Ranking antibody Fv variants against a sulfurtransferase

Target sulfurtransferase: MNLELDQDGHLVDYTIWNPEVAQELAKSLDLELTDWHFEVLAAVRQFYQQFGHSPATRPLIKFLMKTVSPEINNAVLQQQFNTGLVARHLSRLAGIPKPANCL

Starting Fv, numbered sequentially along each chain: VH: QVQLVQSGAEVKKPGSSVKVSCKASGGSFSDASIHWVRQAPGQGLEWIGRILPIFGVTNYNQKFKGRATITADKSTSTAYMELSSLRSEDTAVYYCARLRKGNYSLFAYWGQGTLVTVSS VL: QIQLTQSPSSLSASVGDRVTITCSASSSVEFLYWYQQKPGKAPKAWIYYASNLESGVPSRFSGSGSGTDYTLTISSLQPEDFATYYCQQGNVLGSTFGGGTKVEIK

Every structure and binding effect described here is computed, not measured.

1. Problem: Heavy-chain Ala32 rests against target Asp35, and heavy-chain Tyr104 against target Phe38 and Ala42. If the starting baseline acquires Ala32 to Gly and Tyr104 to His, which way does predicted binding move? Solution: Downward. Gly32 only grazes Asp35, His104 keeps Ala42 but loses Phe38, and heavy-chain Asp31 loses target Trp36. Both smaller residues probably cover the target less well.

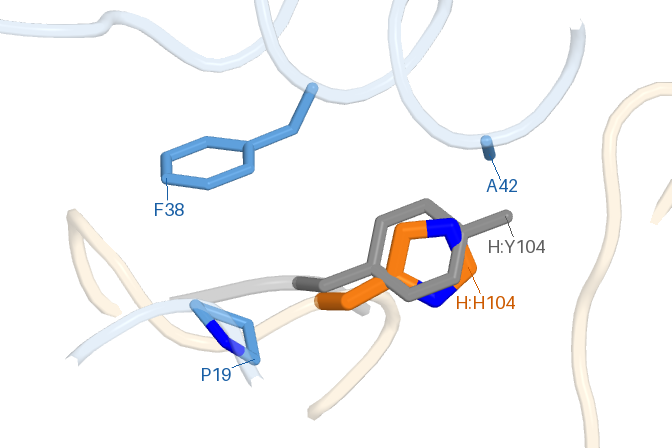
Heavy-chain Tyr104 to His near target Pro19, Phe38 and Ala42, with the old side chain gray, the new one orange and the target's residues blue. These views use one predicted model apiece and draw its polar contacts as dashes; only those that persist from model to model count as bonds in the text.

2. Problem: Heavy-chain Asp31 touches target Thr34 and Trp36, and heavy-chain Leu52 also meets Trp36. True or false: Asp31 to Ile with Leu52 to Glu changes binding very little. Solution: False; predicted binding deteriorates sharply. No reliable bound arrangement emerges. One possible cause is that Glu52 brings negative charge near target Glu39.

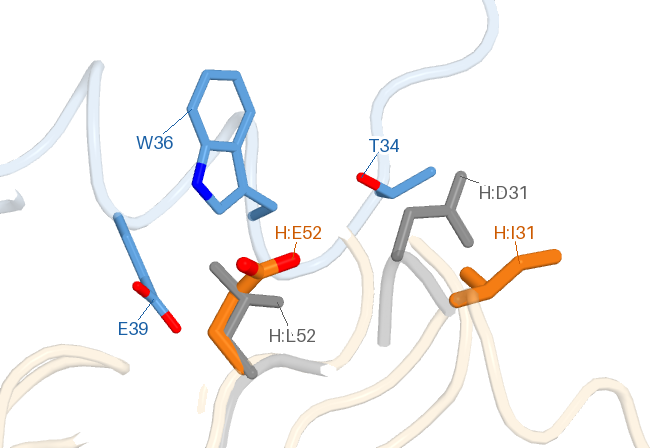
Heavy-chain Asp31 to Ile and Leu52 to Glu, with target Thr34, Trp36 and Glu39.

3. Problem: Light-chain Glu30 forms a salt bridge with target Arg45. Is binding better after Glu30 to Pro? Solution: No, it is predicted to be far worse. The candidate cannot be placed with confidence. Proline removes the charge and restricts the backbone, and either effect could be responsible.

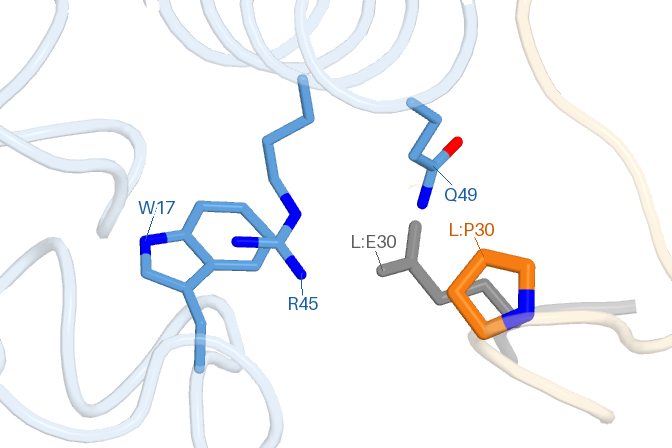
Light-chain Glu30 to Pro, with target Trp17, Arg45 and Gln49.

4. Problem: Heavy-chain Leu99 contacts target Asp35, while heavy-chain Gly102 skims target Pro19, Gln23 and Phe38. Can I order Leu99 to Ile with Gly102 to Ile without losing binding? Solution: No, expect a large drop. The modelled complex is too uncertain to explain it, though branching close to the backbone might distort CDR-H3.

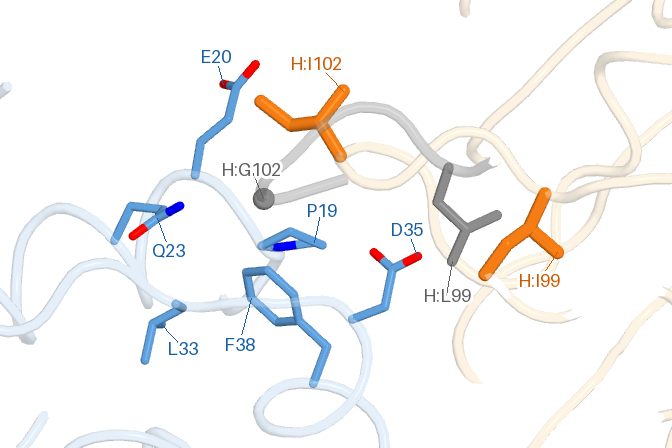
Heavy-chain Leu99 to Ile and Gly102 to Ile, with target Pro19, Gln23, Asp35 and Phe38.

5. Problem: Heavy-chain Ser33 hydrogen-bonds to target Glu39 and has a backbone bond to target Asp35. Light-chain Leu93 brushes target Thr67. Assess whether Ser33 to Val with Leu93 to Phe damages binding. Solution: It doesn't; predicted binding improves, and this candidate becomes the baseline. Val33 nestles against Asp35 and Glu39, and Phe93 just reaches target Gln46. Asp35 gains a salt bridge from heavy-chain Arg98 and a backbone hydrogen bond from heavy-chain Gly102. Heavy-chain Ile54 meets target Trp36, although light-chain Val92 leaves Glu39. The heavy-chain loops seem better seated, but neither substitution can take sole credit.

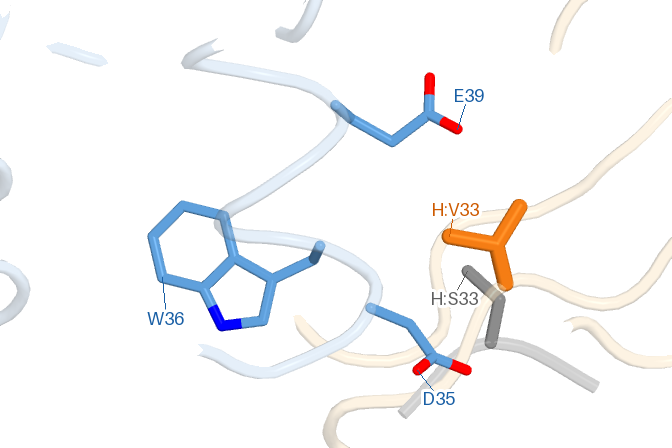
Heavy-chain Ser33 to Val, with target Asp35, Trp36 and Glu39.

6. Problem: Heavy-chain Phe55 spans target Trp36, Ser69, Glu71 and Val76, and light-chain Val92 meets target Ala43, Gln46 and Thr67. Should Phe55 to Met with Val92 to Ala be considered a downgrade? Solution: Yes, a large predicted downgrade. Met55 keeps only Ser69 and Glu71, Ala92 keeps only Ala43, and heavy-chain Gly102 loses its bond to target Asp35. Thinner hydrophobic packing is the likely cause.

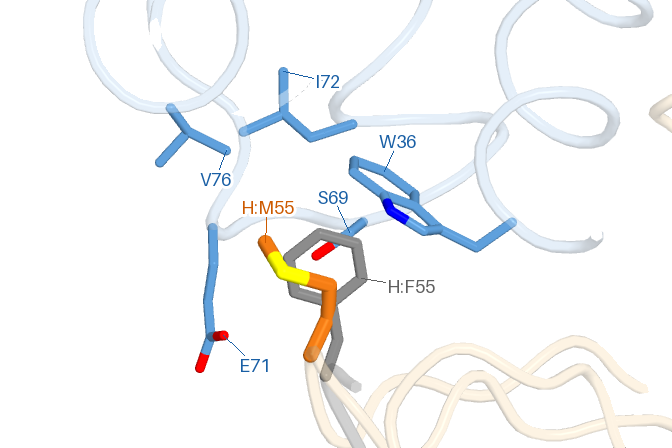
Heavy-chain Phe55 to Met, with target Trp36, Ser69, Glu71 and Val76.

7. Problem: Heavy-chain Phe55 covers that same patch, while light-chain Glu30 pairs with target Arg45 and hydrogen-bonds to target Gln49. If the baseline acquires Phe55 to Ile and Glu30 to Tyr, where does predicted binding go? Solution: Steeply downward. There is no dependable pose to inspect, but losing a flat ring, a charge pair or both could account for it.

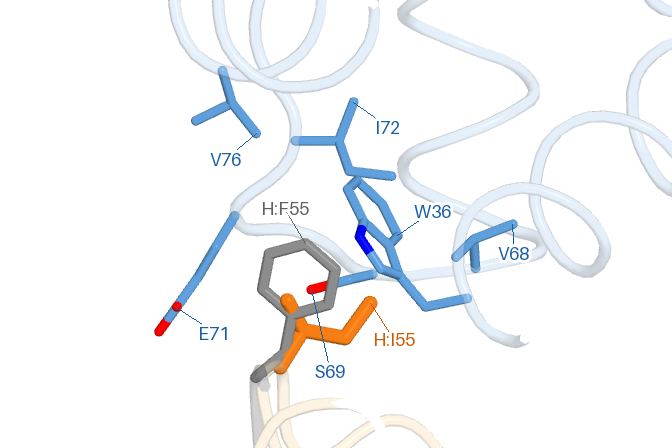
Heavy-chain Phe55 to Ile, with target Trp36, Ser69, Ile72 and Val76.

8. Problem: Heavy-chain Val57, in CDR-H2, leans on target Ser69. True or false: Val57 to Thr changes binding very little. Solution: False; predicted binding improves greatly, and Thr57 joins the baseline. It keeps the Ser69 contact, adds a hydrogen bond to it and reaches target Pro70. Heavy-chain Val33 also gains target Trp36. Threonine is shaped much like valine, so it probably preserves the fit while offering this target loop a polar partner.

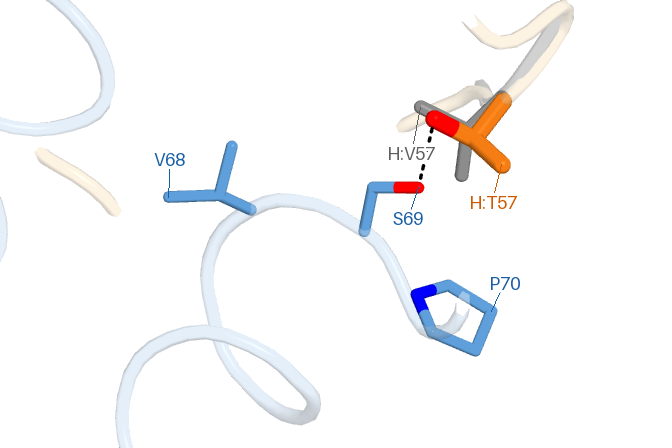
Heavy-chain Val57 to Thr, with target Val68, Ser69 and Pro70.

9. Problem: Heavy-chain Asp31 touches target Thr34 and Trp36, bonding backbone to backbone with the latter. Heavy-chain Tyr104 covers target Phe38, Glu39 and Ala42. Is binding better after Asp31 to Trp and Tyr104 to Trp? Solution: No, it is computed to be much worse. Trp31 adds target Gln80, while Trp104 trades Phe38 and Glu39 for target Trp17. Heavy-chain Val33 and Ile54 lose Trp36, and heavy-chain Phe55 loses target Val76. The larger rings may push neighbouring loops out of place.

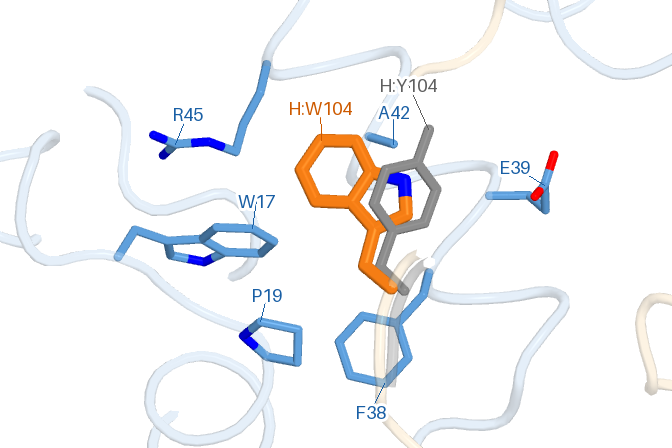
Heavy-chain Tyr104 to Trp, with target Trp17, Phe38, Glu39 and Ala42.

10. Problem: Heavy-chain Ala32 grazes target Asp35, to which heavy-chain Gly102 makes a backbone hydrogen bond. Can I safely order Ala32 to Val with Gly102 to Ser? Solution: No, binding is expected to drop. Val32 gains nothing, and Ser102 gives up the bond for faint contact with target Pro19 and Glu20. Heavy-chain Asp31 also stops resting on target Trp36, which suggests an unfavorable shift in the loops.

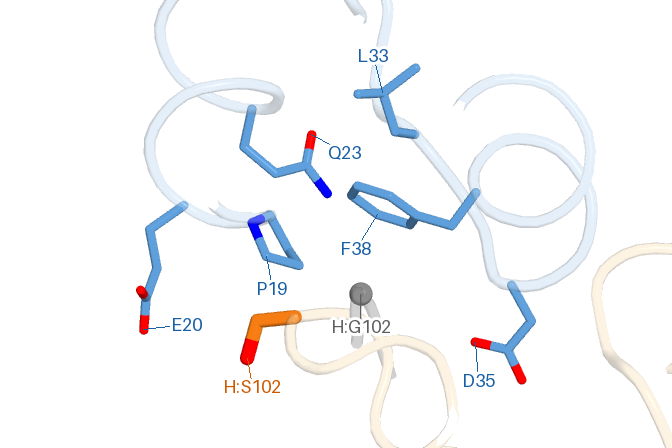
Heavy-chain Gly102 to Ser, with target Pro19, Glu20 and Asp35.

11. Problem: Heavy-chain Leu52 now lies against target Glu39, and light-chain Val92 against target Ala43, Gln46 and Thr67. Assess whether Leu52 to Val with Val92 to Trp damages binding. Solution: It does; predicted binding suffers badly. No trustworthy pose results. Valine may fall short of the target, or tryptophan may crowd its helix.

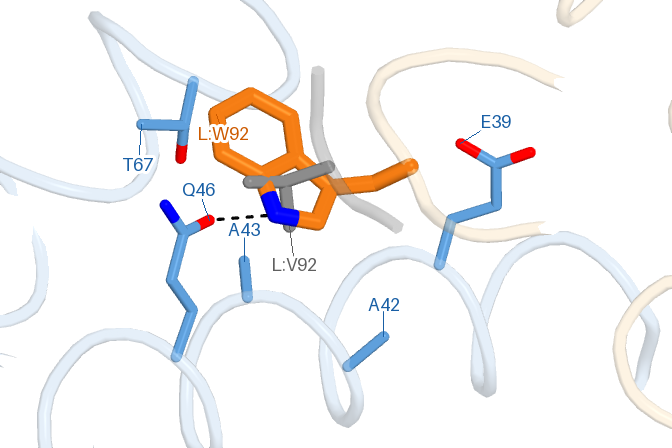
Light-chain Val92 to Trp, with target Ala42, Ala43, Gln46 and Thr67.

12. Problem: Heavy-chain Lys101 forms a salt bridge with target Glu32. We would like to know whether Lys101 to Tyr is a downgrade. Solution: No, the prediction is a lateral move, and the baseline stays. Tyr101 only brushes target Gln23 and Asp35. The bridge may be worth little, or a new hydrogen bond from heavy-chain Asp31 to target Trp36 may offset its loss.

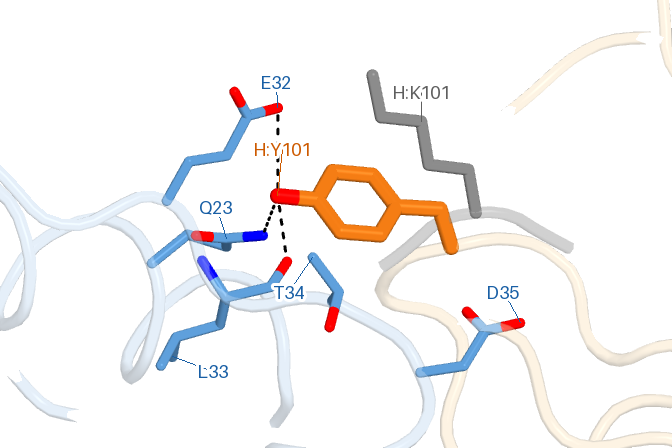
Heavy-chain Lys101 to Tyr, with target Gln23, Glu32 and Asp35.

13. Problem: Light-chain Gly90 has no lasting target contact, while light-chain Val92 meets target Ala43, Gln46 and Thr67. With Gly90 to Ser and Val92 to Pro, which way would predicted binding move? Solution: Essentially nowhere, so neither is kept. Ser90 stays unengaged, and Pro92 exchanges Thr67 for target Ala42. Being nonpolar and near valine in size, proline plausibly fills the same space.

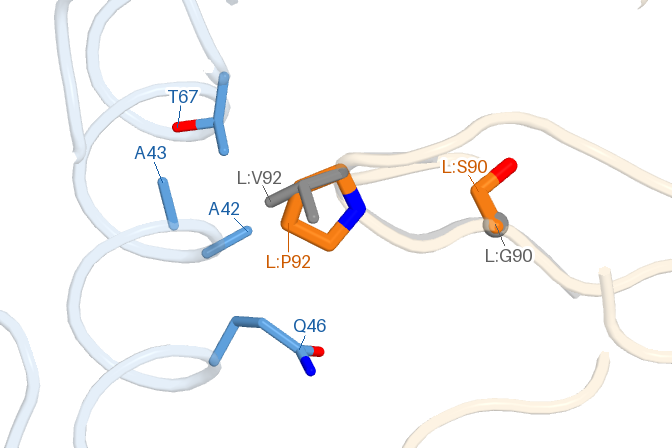
Light-chain Gly90 to Ser and Val92 to Pro, with target Ala42, Ala43, Gln46 and Thr67.

14. Problem: Heavy-chain Val33 contacts target Asp35, Trp36 and Glu39, and heavy-chain Arg98 forms a salt bridge with Asp35. True or false: Val33 to Leu with Arg98 to Gln changes binding very little. Solution: False; modelled binding deteriorates greatly. Leu33 holds only Asp35, adding a backbone hydrogen bond, and Gln98 disengages. Heavy-chain Asp31 and Ile54 lose their packing with Trp36. The missing charge and the longer side chain at 33 may both contribute.

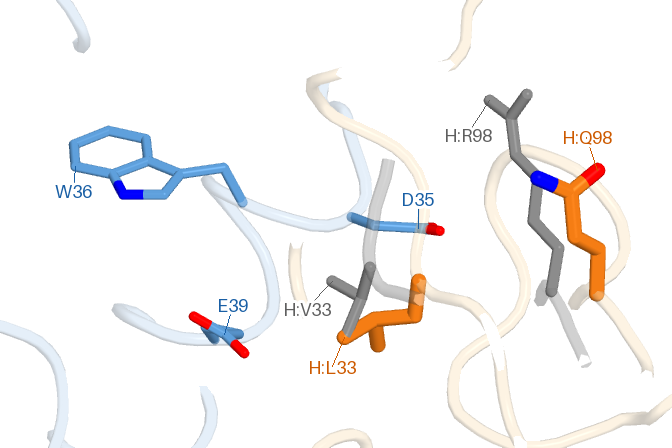
Heavy-chain Val33 to Leu and Arg98 to Gln, with target Asp35, Trp36 and Glu39.

15. Problem: Heavy-chain Thr58 and Ser105 make no consistent target contact. Is binding better after Thr58 to Ala and Ser105 to Phe? Solution: Yes, it is predicted to be better, and both enter the baseline. Ala58 remains out of contact, while Phe105 reaches target Ala42. Heavy-chain Arg50 and Asn59 gain hydrogen bonds to the target backbone at Val68 and Thr67, respectively, though a few packing contacts lapse elsewhere. The ring may fill a gap beside the helix, but its effect is not separated from that of Ala58.

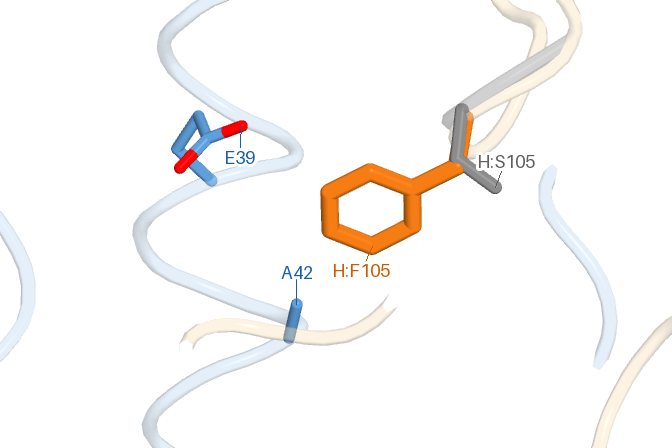
Heavy-chain Ser105 to Phe, with target Glu39 and Ala42.

16. Problem: Heavy-chain Gly102 now only skims target Pro19, Asp35 and Phe38. Can I order Gly102 to Trp without losing binding? Solution: Yes, predicted binding holds steady, though the baseline keeps glycine. Trp102 lies across target Pro19, Glu20 and Gln23, while light-chain Tyr49 loses Pro19. There appears to be room for bulk, with gains and losses roughly cancelling.

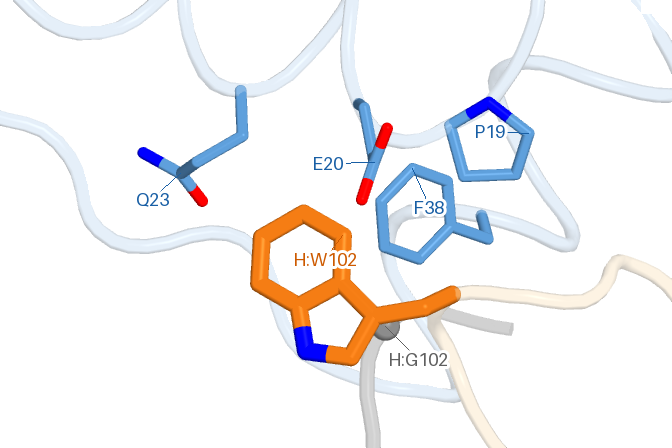
Heavy-chain Gly102 to Trp, with target Pro19, Glu20, Gln23 and Phe38.

17. Problem: Heavy-chain Val33 touches target Asp35, Trp36 and Glu39, and light-chain Phe93 rests on target Gln46. Assess whether Val33 to Phe with Phe93 to Ser damages binding. Solution: It does; predicted binding suffers. Phe33 gains a backbone hydrogen bond to Asp35 but loses Trp36, and Ser93 lets go of Gln46. Heavy-chain Asp31 also parts from target Thr34 and Trp36. Crowding in CDR-H1, lost light-chain packing or both could explain this.

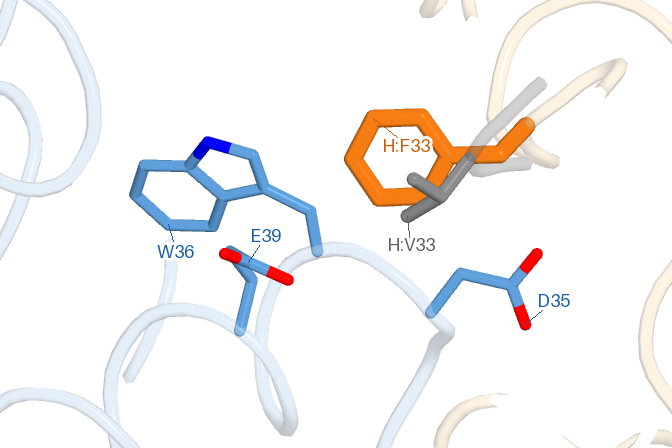
Heavy-chain Val33 to Phe, with target Asp35, Trp36 and Glu39.

The best design is candidate 15, which has a confidently modelled interface and is predicted to bind far better than the start. It carries heavy-chain Ser33 to Val, Val57 to Thr, Thr58 to Ala and Ser105 to Phe, plus light-chain Leu93 to Phe.

Final Fv: VH: QVQLVQSGAEVKKPGSSVKVSCKASGGSFSDAVIHWVRQAPGQGLEWIGRILPIFGTANYNQKFKGRATITADKSTSTAYMELSSLRSEDTAVYYCARLRKGNYFLFAYWGQGTLVTVSS VL: QIQLTQSPSSLSASVGDRVTITCSASSSVEFLYWYQQKPGKAPKAWIYYASNLESGVPSRFSGSGSGTDYTLTISSLQPEDFATYYCQQGNVFGSTFGGGTKVEIK

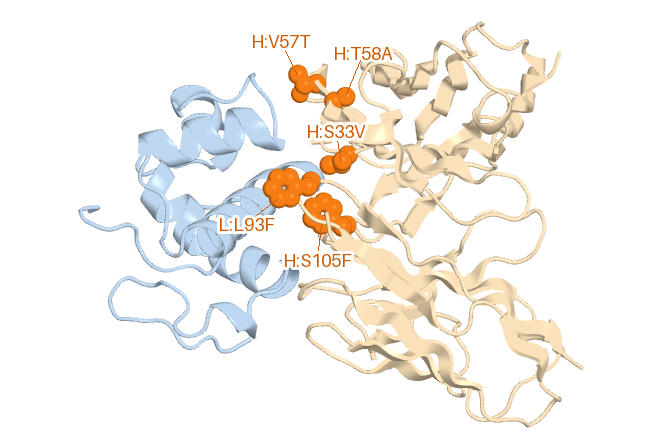
The final complex, with the target pale blue, the binder pale orange and side chains that differ from the start as orange spheres.

Against this target, the predictions favor close nonpolar packing around its Trp36, supplied by compact heavy-chain Val33, aliphatic Ile54 and aromatic Phe55. The clearest single preference is a small hydroxyl-bearing residue at heavy-chain 57, facing target Ser69. Along the target helix from Phe38 to Gln46, they favor aromatic heavy-chain Tyr104 and Phe105, light-chain Phe93, and a valine-sized residue at light-chain 92. Opposite charges complete the fit: heavy-chain Arg50 and Arg98 face target Glu39 and Asp35, and light-chain Glu30 faces target Arg45. Heavy-chain 101 and 102 each tolerate an aromatic ring without benefit.

The predictions disfavor proline at light-chain 30. Less certainly, because these substitutions come in pairs, they also disfavor enlarging heavy-chain 33, shortening or charging 52, removing the ring at 55, neutralizing 98, replacing tyrosine at 104, and making light-chain 92 much smaller or larger.